Target, a Bacillus site-specific integrase (possibly one domain of it): MKKSDIELEVFKIFLFEEGKRPNTVEDYSRHIRNFHQWLITEGGSIQEITRYDSQQYINFLSIQGNQATTITPKYSAILAYTKFIGKEELLTHIKRPEVRHIRNISPKSLSKKQRN

Starting binder, a nanobody: QVQLQESGGGLVQAGGSLRLSCAVSGSFSSIDSMDWYRQAPGKQRELVASLFSDGDTYYADSVKGRFTITRDNAKNTVYLQMNSLKPEDTAVYYCHAEGRRGSSQGGGVSYWGQGTQVTVSS

Predicted structure:
Amino acid sequence: MKKSDIELEVFKIFLFEEGKRPNTVEDYSRHIRNFHQWLITEGGSIQEITRYDSQQYINFLSIQGNQATTITPKYSAILAYTKFIGKEELLTHIKRPEVRHIRNISPKSLSKKQRN
Amino acid sequence: QVQLQESGGGLVQAGGSLRLSCAVSGSFSSIDSMDWYRQAPGKQRELVASLFSDGDTYYADSVKGRFTITRDNAKNTVYLQMNSLKPEDTAVYYCHAEGRRGSSQGGGVSYWGQGTQVTVSS
């Protein structure tokens, strides 16, 4: 079992204590696992995550074609994670990709674009 | 190797001004942001201001409108102009930089200065 897997189980407990519902806890944990895996692939360190790493991940998600409605839950998971590790500055002033597409998104479109 | 050296701290009366300097030496091509943090006694270190490589800036609400971060590329120096200083601004101020690990690979790295004391008397 990797050290990062143990940390993610503790993170789930943190999320439950914060009042998150079970589905949200599982989604956030999965989103953080994906962020950590991407970071390792890029040559970064999950023990020394920087604001630069956070920004590059958001940029990566946008380049992959993810819509803002897909990126928002992942950003929320990272925000919760930064509170868990006590490094909230990792998301200070993070520039998200252009959001013009969101201005005209109907409720039906938002539901259709959400992914797990 | 990147080294950061702060200067310009000192004692000033409330309402006064100071300008902090952060001299940057070493490789600069890997730096994506320059930041100022501060830490008051018994408090957590907090981000005060950032200057990003694209020229955008960030300021904490507590200093917005009073502090200005700037860069002189010719001198490889970042400044924090602090106006209308309050006793609550008393802290050790740290220069901070983030860049990429290595020359061609992703992943971020942080660099910290040693700090400079700012004391604002009432």

The site comprised the target's helical residues Trp38, Leu39, Glu42, Arg51, Tyr52, Asp53, Gln56 and Glu89, and its loop residues Gly43, Gly44, Ser45, Thr50, Thr92, His93 and Lys95. Below, residues are the binder's unless marked as the target's, and numbering is sequential along each chain rather than by an antibody scheme.

All structures and binding outcomes here were computed, not measured. Each round mutated the parent sequence, meaning the best design so far, and was compared with it.

## Round 1

For Asp35→Gln + Asp56→Glu + Tyr58→Ile + Gly106→Ser, the predicted verdict was an impaired binder. Neutral Gln35 lost the CDR1 salt bridge to target Arg51. In CDR2, Ile58 still packed on target His93 but not Thr92, while Glu56 kept the salt bridge to target Lys95 and added a hydrogen bond to His93. Ser106 in CDR3 hydrogen-bonded to target Glu42, as glycine's backbone had. Leu47's packing on target Thr92 and Glu98's bond to the target Tyr52 backbone also disappeared, so the losses probably outweighed the gain.

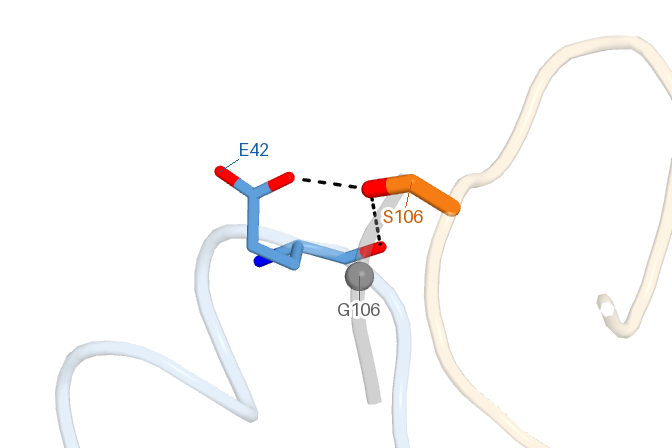
Gly106→Ser near target Glu42, with the old binder laid onto the new pose (old side chain gray, new orange, target residues blue). Here and below, any dashes link polar atoms that lie close in one sampled model; the text counts only contacts that most of the models share.

## Round 2

With Asp35→Ala + Val109→Asn in place, the binder was predicted to underperform the parent sequence. No reliable pose emerged, so the new contacts were unknown. CDR3's Val109 had only grazed target Thr50, making the lost charge opposite target Arg51 the likelier cause.

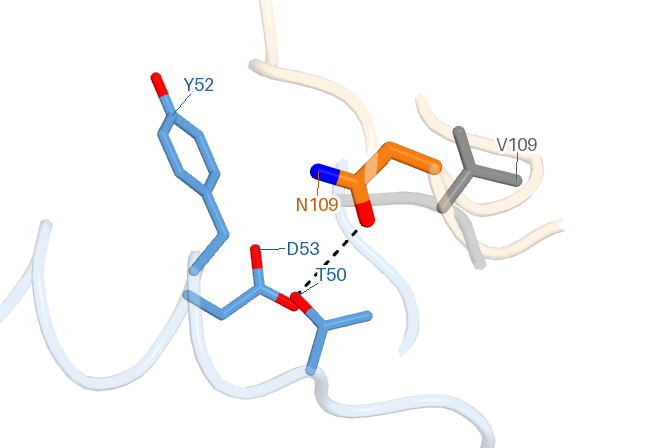
Val109→Asn near target Thr50, Tyr52 and Asp53.

## Round 3

Swapping in Asp32→Gln + Arg100→Trp left a weaker predicted binder, again without a dependable pose. Asp32 in CDR1 and Arg100 in CDR3 had both packed on target Tyr52, and a longer amide and a rigid indole may have fitted poorly around that ring.

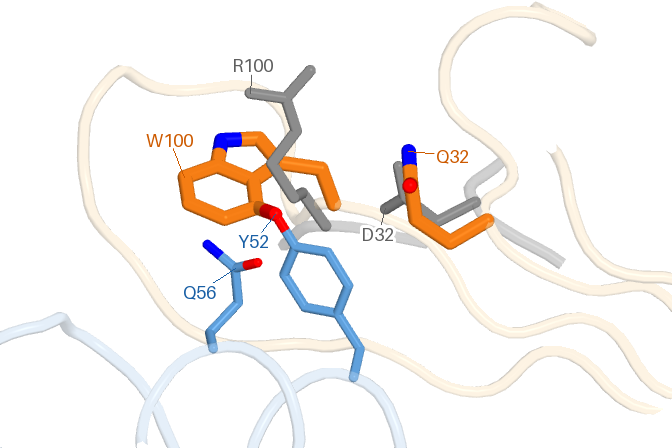
Asp32→Gln + Arg100→Trp near target Tyr52 and Gln56.

## Round 4

For Tyr58→Phe + Arg101→Lys + Gly108→Ala, the computed verdict was strongly unfavorable, and the pose uncertain. The substitutions were conservative, and Arg101 had merely brushed target Gly43. However, Gly108's backbone had hydrogen-bonded to target Asp53, where even a methyl group might disturb the CDR3 geometry.

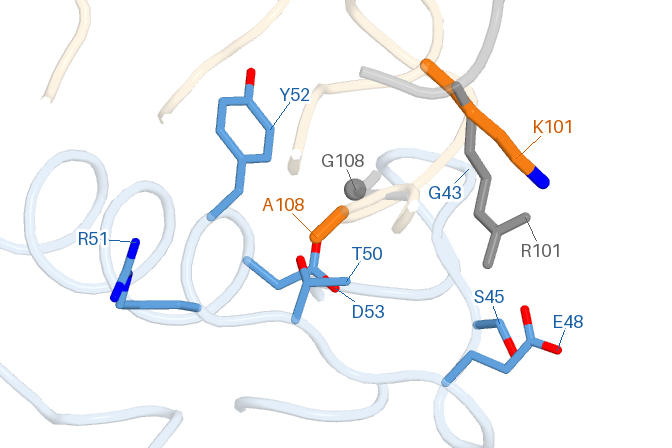
Gly108→Ala + Arg101→Lys laid onto the parent's pose, near target Gly43, Thr50 and Asp53.

## Round 5

Tyr58→Ser + Ser110→Pro was predicted to impair binding. Serine removed the ring that had covered target Thr92 and His93, while proline constrained CDR3 near target Thr50. With no trustworthy pose, either could have been responsible.

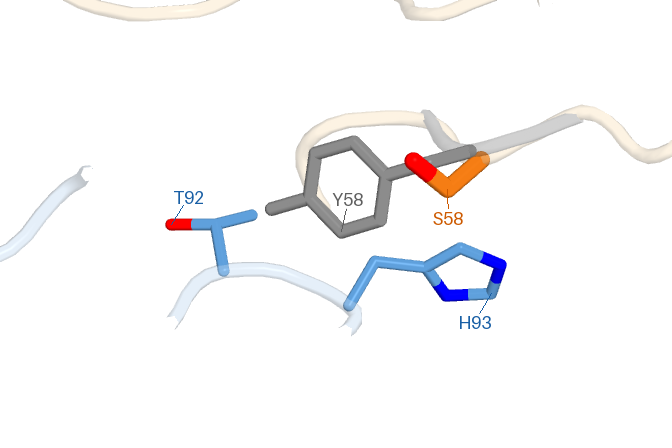
Tyr58→Ser laid onto the parent's pose, near target Thr92 and His93.

## Round 6

Carrying Ser33→Trp + Ser50→Asp + Gly107→Tyr, the binder fell behind the parent sequence in prediction and could not be placed reliably. Tryptophan removed the hydroxyl of Ser33, a hydrogen-bond partner of target Arg51, and Asp50 added charge near that arginine. Tyrosine may have crowded the space Gly107 occupied beside target residues 42–44, Tyr52 and Asp53.

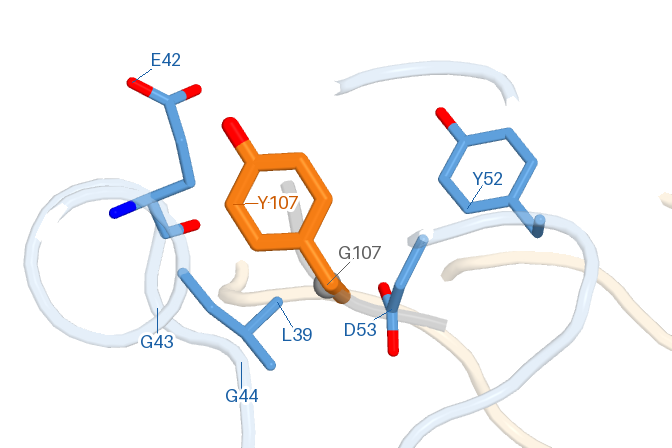
Gly107→Tyr laid onto the parent's pose, near target Glu42, Gly43, Gly44 and Asp53.

## Round 7

Introducing Asp32→Ala + Tyr58→Thr + Gly107→Gln produced a much weaker predicted binder with an unresolved pose. The side chains packing on target Tyr52 and on target Thr92 and His93 both shrank, while position 107 grew in apparently tight quarters.

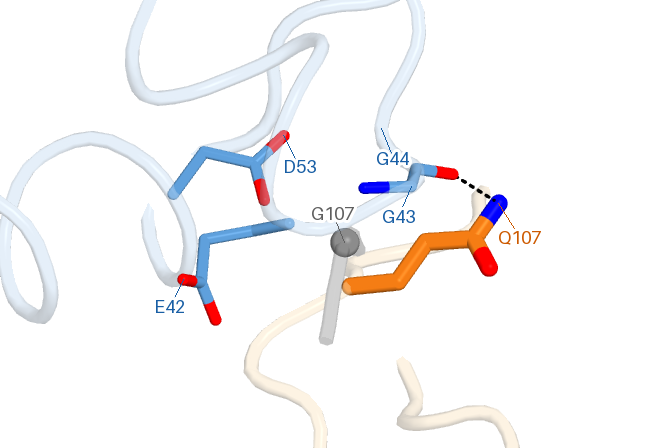
Gly107→Gln near target Glu42, Gly43, Gly44 and Asp53.

## Round 8

The prediction for Tyr58→Ser + Gly99→His + Ser110→Ile was heavily unfavorable, with no settled pose. Tyr58's ring was again missing. Gly99 and Ser110 had made only glancing contact with target Tyr52 and Thr50, respectively, which did not explain the size of the drop.

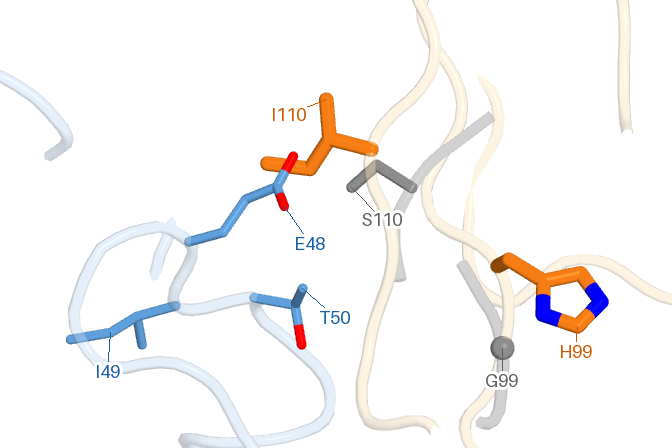
Ser110→Ile + Gly99→His near target Glu48, Ile49 and Thr50.

## Round 9

Asp54→Glu + Arg100→Ala + Arg101→His + Gly108→His gave a severely impaired binder in the model, and no credible pose. Glu54 kept the charge that had paired CDR2 with target Lys95. Truncating Arg100 beside target Tyr52 and placing a ring at 108 beside target Asp53 seemed more disruptive.

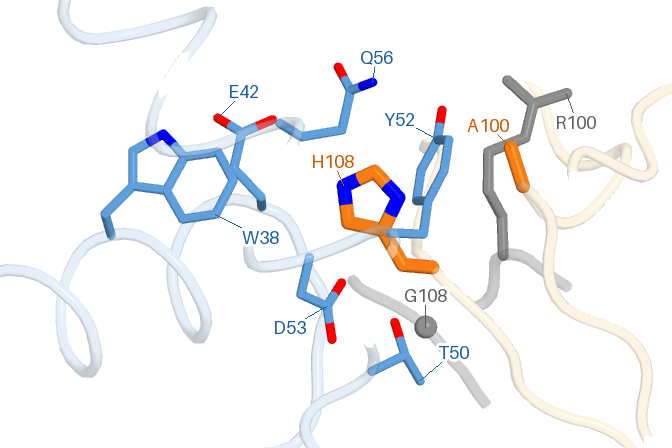
Gly108→His + Arg100→Ala near target Thr50, Tyr52 and Asp53.

## Round 10

With Asp35→Glu + Phe52→Leu + Gly107→Trp + Ser110→Thr, predicted binding fell far below that of the parent sequence. The pose was uncertain. Glutamate preserved the charge facing target Arg51 but changed its reach, leucine removed a CDR2 ring packed on target Arg51 and His93, and tryptophan was probably too large for position 107.

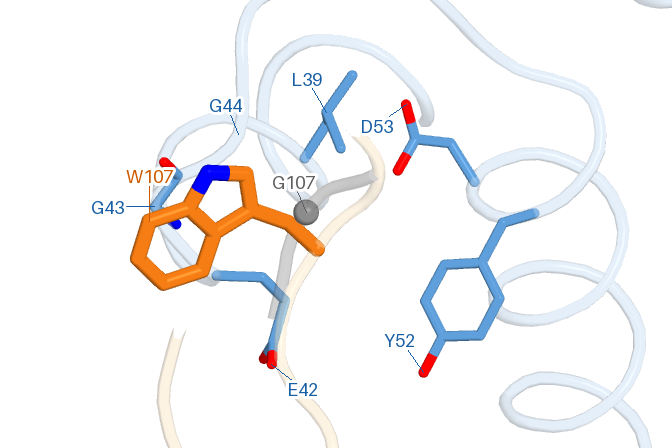
Gly107→Trp near target Leu39, Glu42, Tyr52 and Asp53.

## Round 11

Substituting Ser50→Asp + Val109→Tyr left a far weaker predicted binder, lacking a reliable pose. The original residues had only skimmed target Arg51 and Thr50, respectively. Another acid near Arg51 might have repelled the binder's own Asp35, or tyrosine might have been too bulky.

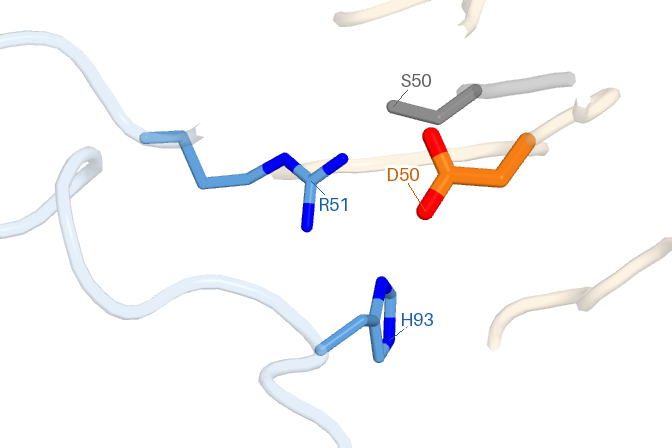
Ser50→Asp near target Arg51 and His93.

## Round 12

For Asp32→Asn + Phe52→Leu + Gly99→Val, the modelled verdict was unfavorable and the pose unclear. Asparagine preserved the shape beside target Tyr52, which Gly99 had scarcely contacted. Losing Phe52's flat surface against target Arg51 and His93 was a plausible cause.

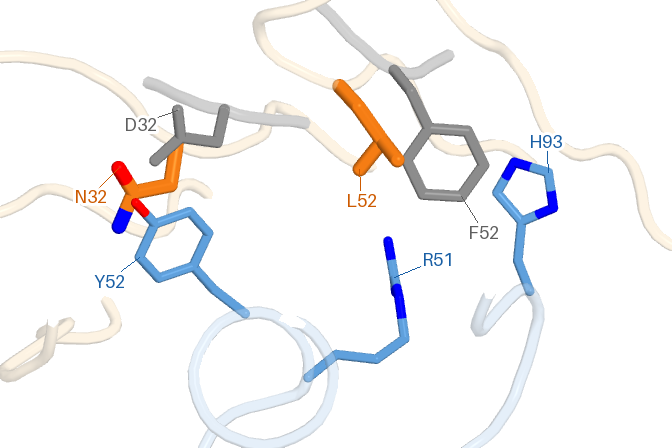
Phe52→Leu + Asp32→Asn near target Arg51, Tyr52 and His93.

## Round 13

Tyr58→Gln + Gly108→Thr was predicted to impair binding severely, and gave no dependable pose. The mutations removed the aromatic cover of target Thr92 and His93 and put a branched residue where glycine's backbone had met target Asp53.

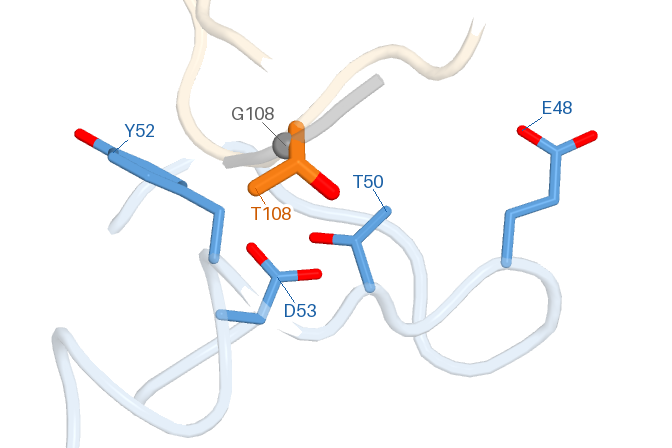
Gly108→Thr laid onto the parent's pose, near target Thr50, Tyr52 and Asp53.

## Round 14

With Ser50→Asp + Tyr58→Leu + Gly108→Asn + Val109→Ile, the binder was expected to trail the parent sequence badly. Its placement was unresolved. Positions 50, 58 and 108 had each changed in earlier setbacks, so the mild Ile109 substitution near target Thr50 could not be judged separately.

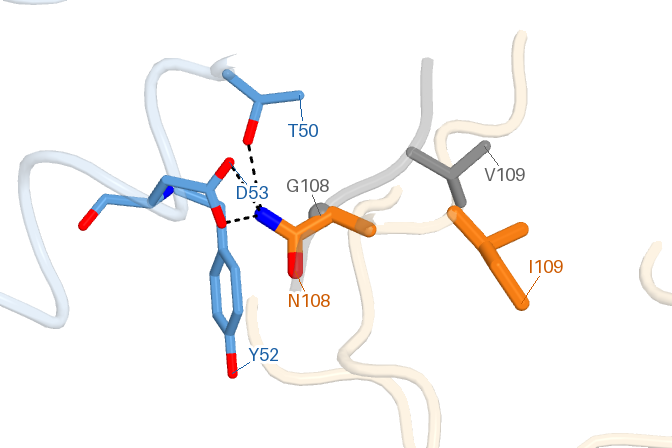
Gly108→Asn + Val109→Ile near target Thr50, Tyr52 and Asp53.

## Round 15

Swapping in Asp32→Asn + Met34→Val made a stronger predicted binder, which became the parent sequence. Asn32 packed on target Tyr52 as aspartate had, suggesting that this contact needed no charge. Neither Met34 nor Val34 touched the target steadily. In CDR3, Ser104 gained a hydrogen bond to the target Glu42 backbone, perhaps through a shift in the loop, but the contacts did not show which mutation helped.

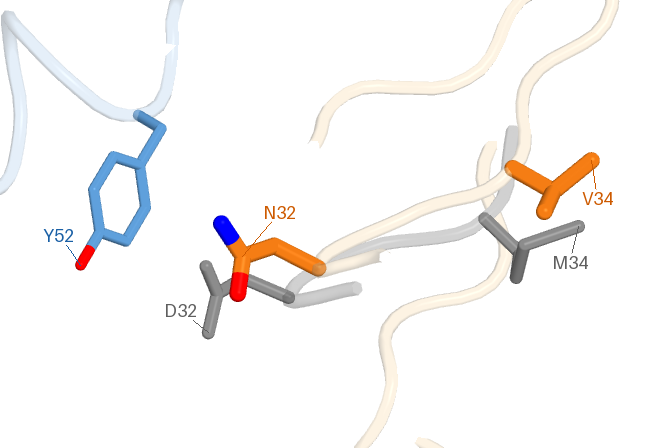
Asp32→Asn + Met34→Val, with target Tyr52.

## Round 16

For Gln105→Gly + Gly106→Leu + Ser110→Ala, the predicted verdict was favorable, and all three were carried forward. In the parent sequence, Gly106 had only brushed target Trp38, Glu42 and Asp53. Leu106 packed on Trp38 and Glu42, and its backbone hydrogen-bonded to Glu42, as did Gly107's. Gly105 gave up glutamine's faint contacts with target Tyr52 and Gln56, while Ala110 stayed peripheral.

Ser33's bond to target Arg51 and Ser104's to target Glu42 were lost. Hydrophobic packing against the tryptophan probably helped to compensate, although Leu106 was never tested alone.

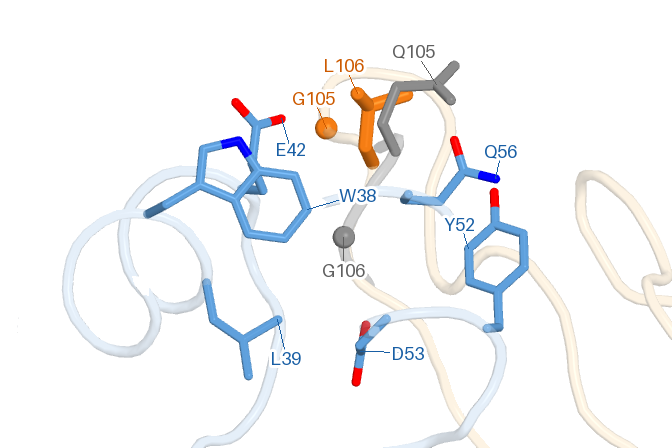
Gly106→Leu + Gln105→Gly near target Trp38, Glu42, Tyr52 and Gln56.

## Round 17

Asp35→Gly + Tyr58→Thr + Arg100→Val + Gly107→Gln yielded a greatly impaired binder in prediction, with no credible pose. The mutations removed the acid paired with target Arg51, shrank the side chains on target Thr92, His93 and Tyr52, and added bulk where Gly107's backbone had bonded to target Glu42.

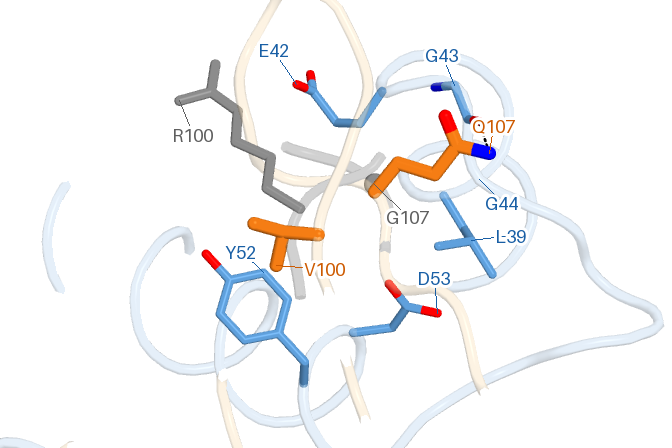
Gly107→Gln + Arg100→Val near target Glu42, Tyr52 and Asp53.

## Round 18

With Gly99→Ile + Gly102→Ser + Gly107→Ser + Val109→Ile in place, the binder was predicted to outbind the parent sequence, and it was kept. Ser107 replaced glycine's main-chain bond with hydrogen bonds to the backbones of target Glu42 and Gly44, and packed on Glu42. Leu106 lost its bond to that residue's backbone. Ile99 and Ser102 made no lasting target contact, and Ile109 only grazed target Thr50. A small hydroxyl plausibly suited position 107 better than the larger residues tried, though the credit remained shared.

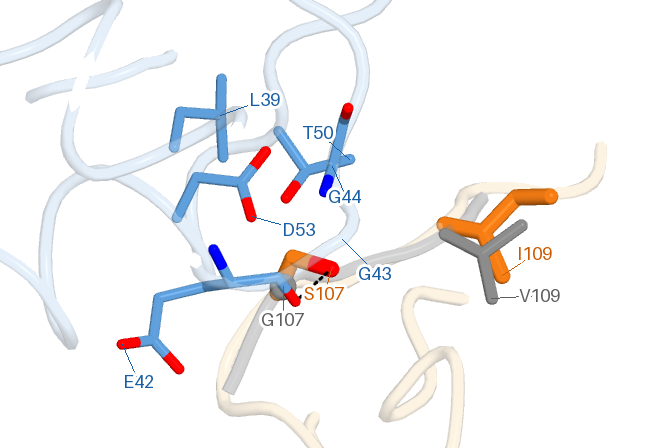
Gly107→Ser + Val109→Ile near target Glu42, Gly44, Thr50 and Asp53.

## The resulting design

The best design combined rounds 15, 16 and 18. It had a confidently modelled interface and was predicted to bind far better than the start.

Final sequence: QVQLQESGGGLVQAGGSLRLSCAVSGSFSSINSVDWYRQAPGKQRELVASLFSDGDTYYADSVKGRFTITRDNAKNTVYLQMNSLKPEDTAVYYCHAEIRRSSSGLSGIAYWGQGTQVTVSS

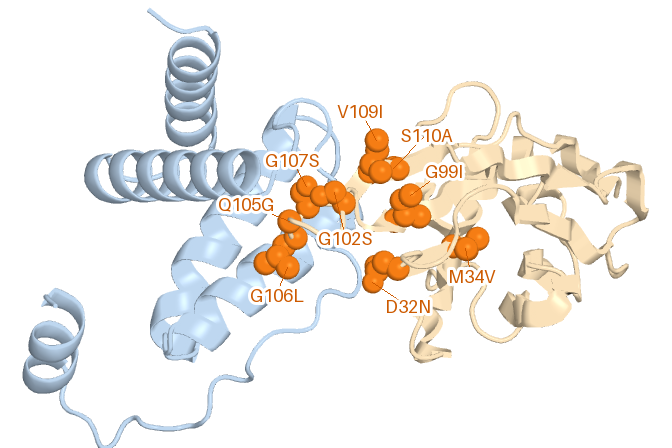
The whole final complex, with the target pale blue, the binder pale orange and side chains that differ from the start as orange spheres.

The predictions favored surrounding target Arg51 with an acid at 35, a hydroxyl at 50 and an aromatic ring at 52, while Glu98 bonded to the backbones of target Arg51 and Tyr52. Asn32 and Arg100 packed on target Tyr52. Tyr58 covered target Thr92 and His93, Asp56 paired with target Lys95, and framework Tyr37 and Leu47 packed on target Glu89.

In CDR3, the predictions favored a hydrophobic residue at 106 against target Trp38, a small hydrogen-bonding residue at 107 beside target Glu42 and Gly44, and glycine at 108 against target Asp53. They argued against replacing Asp35, Phe52, Tyr58, Arg100 or Gly108, adding an acid at 50, or putting a large side chain at 107. Each of those changes appeared only in weaker predicted binders, but always alongside other mutations, so no single penalty was isolated.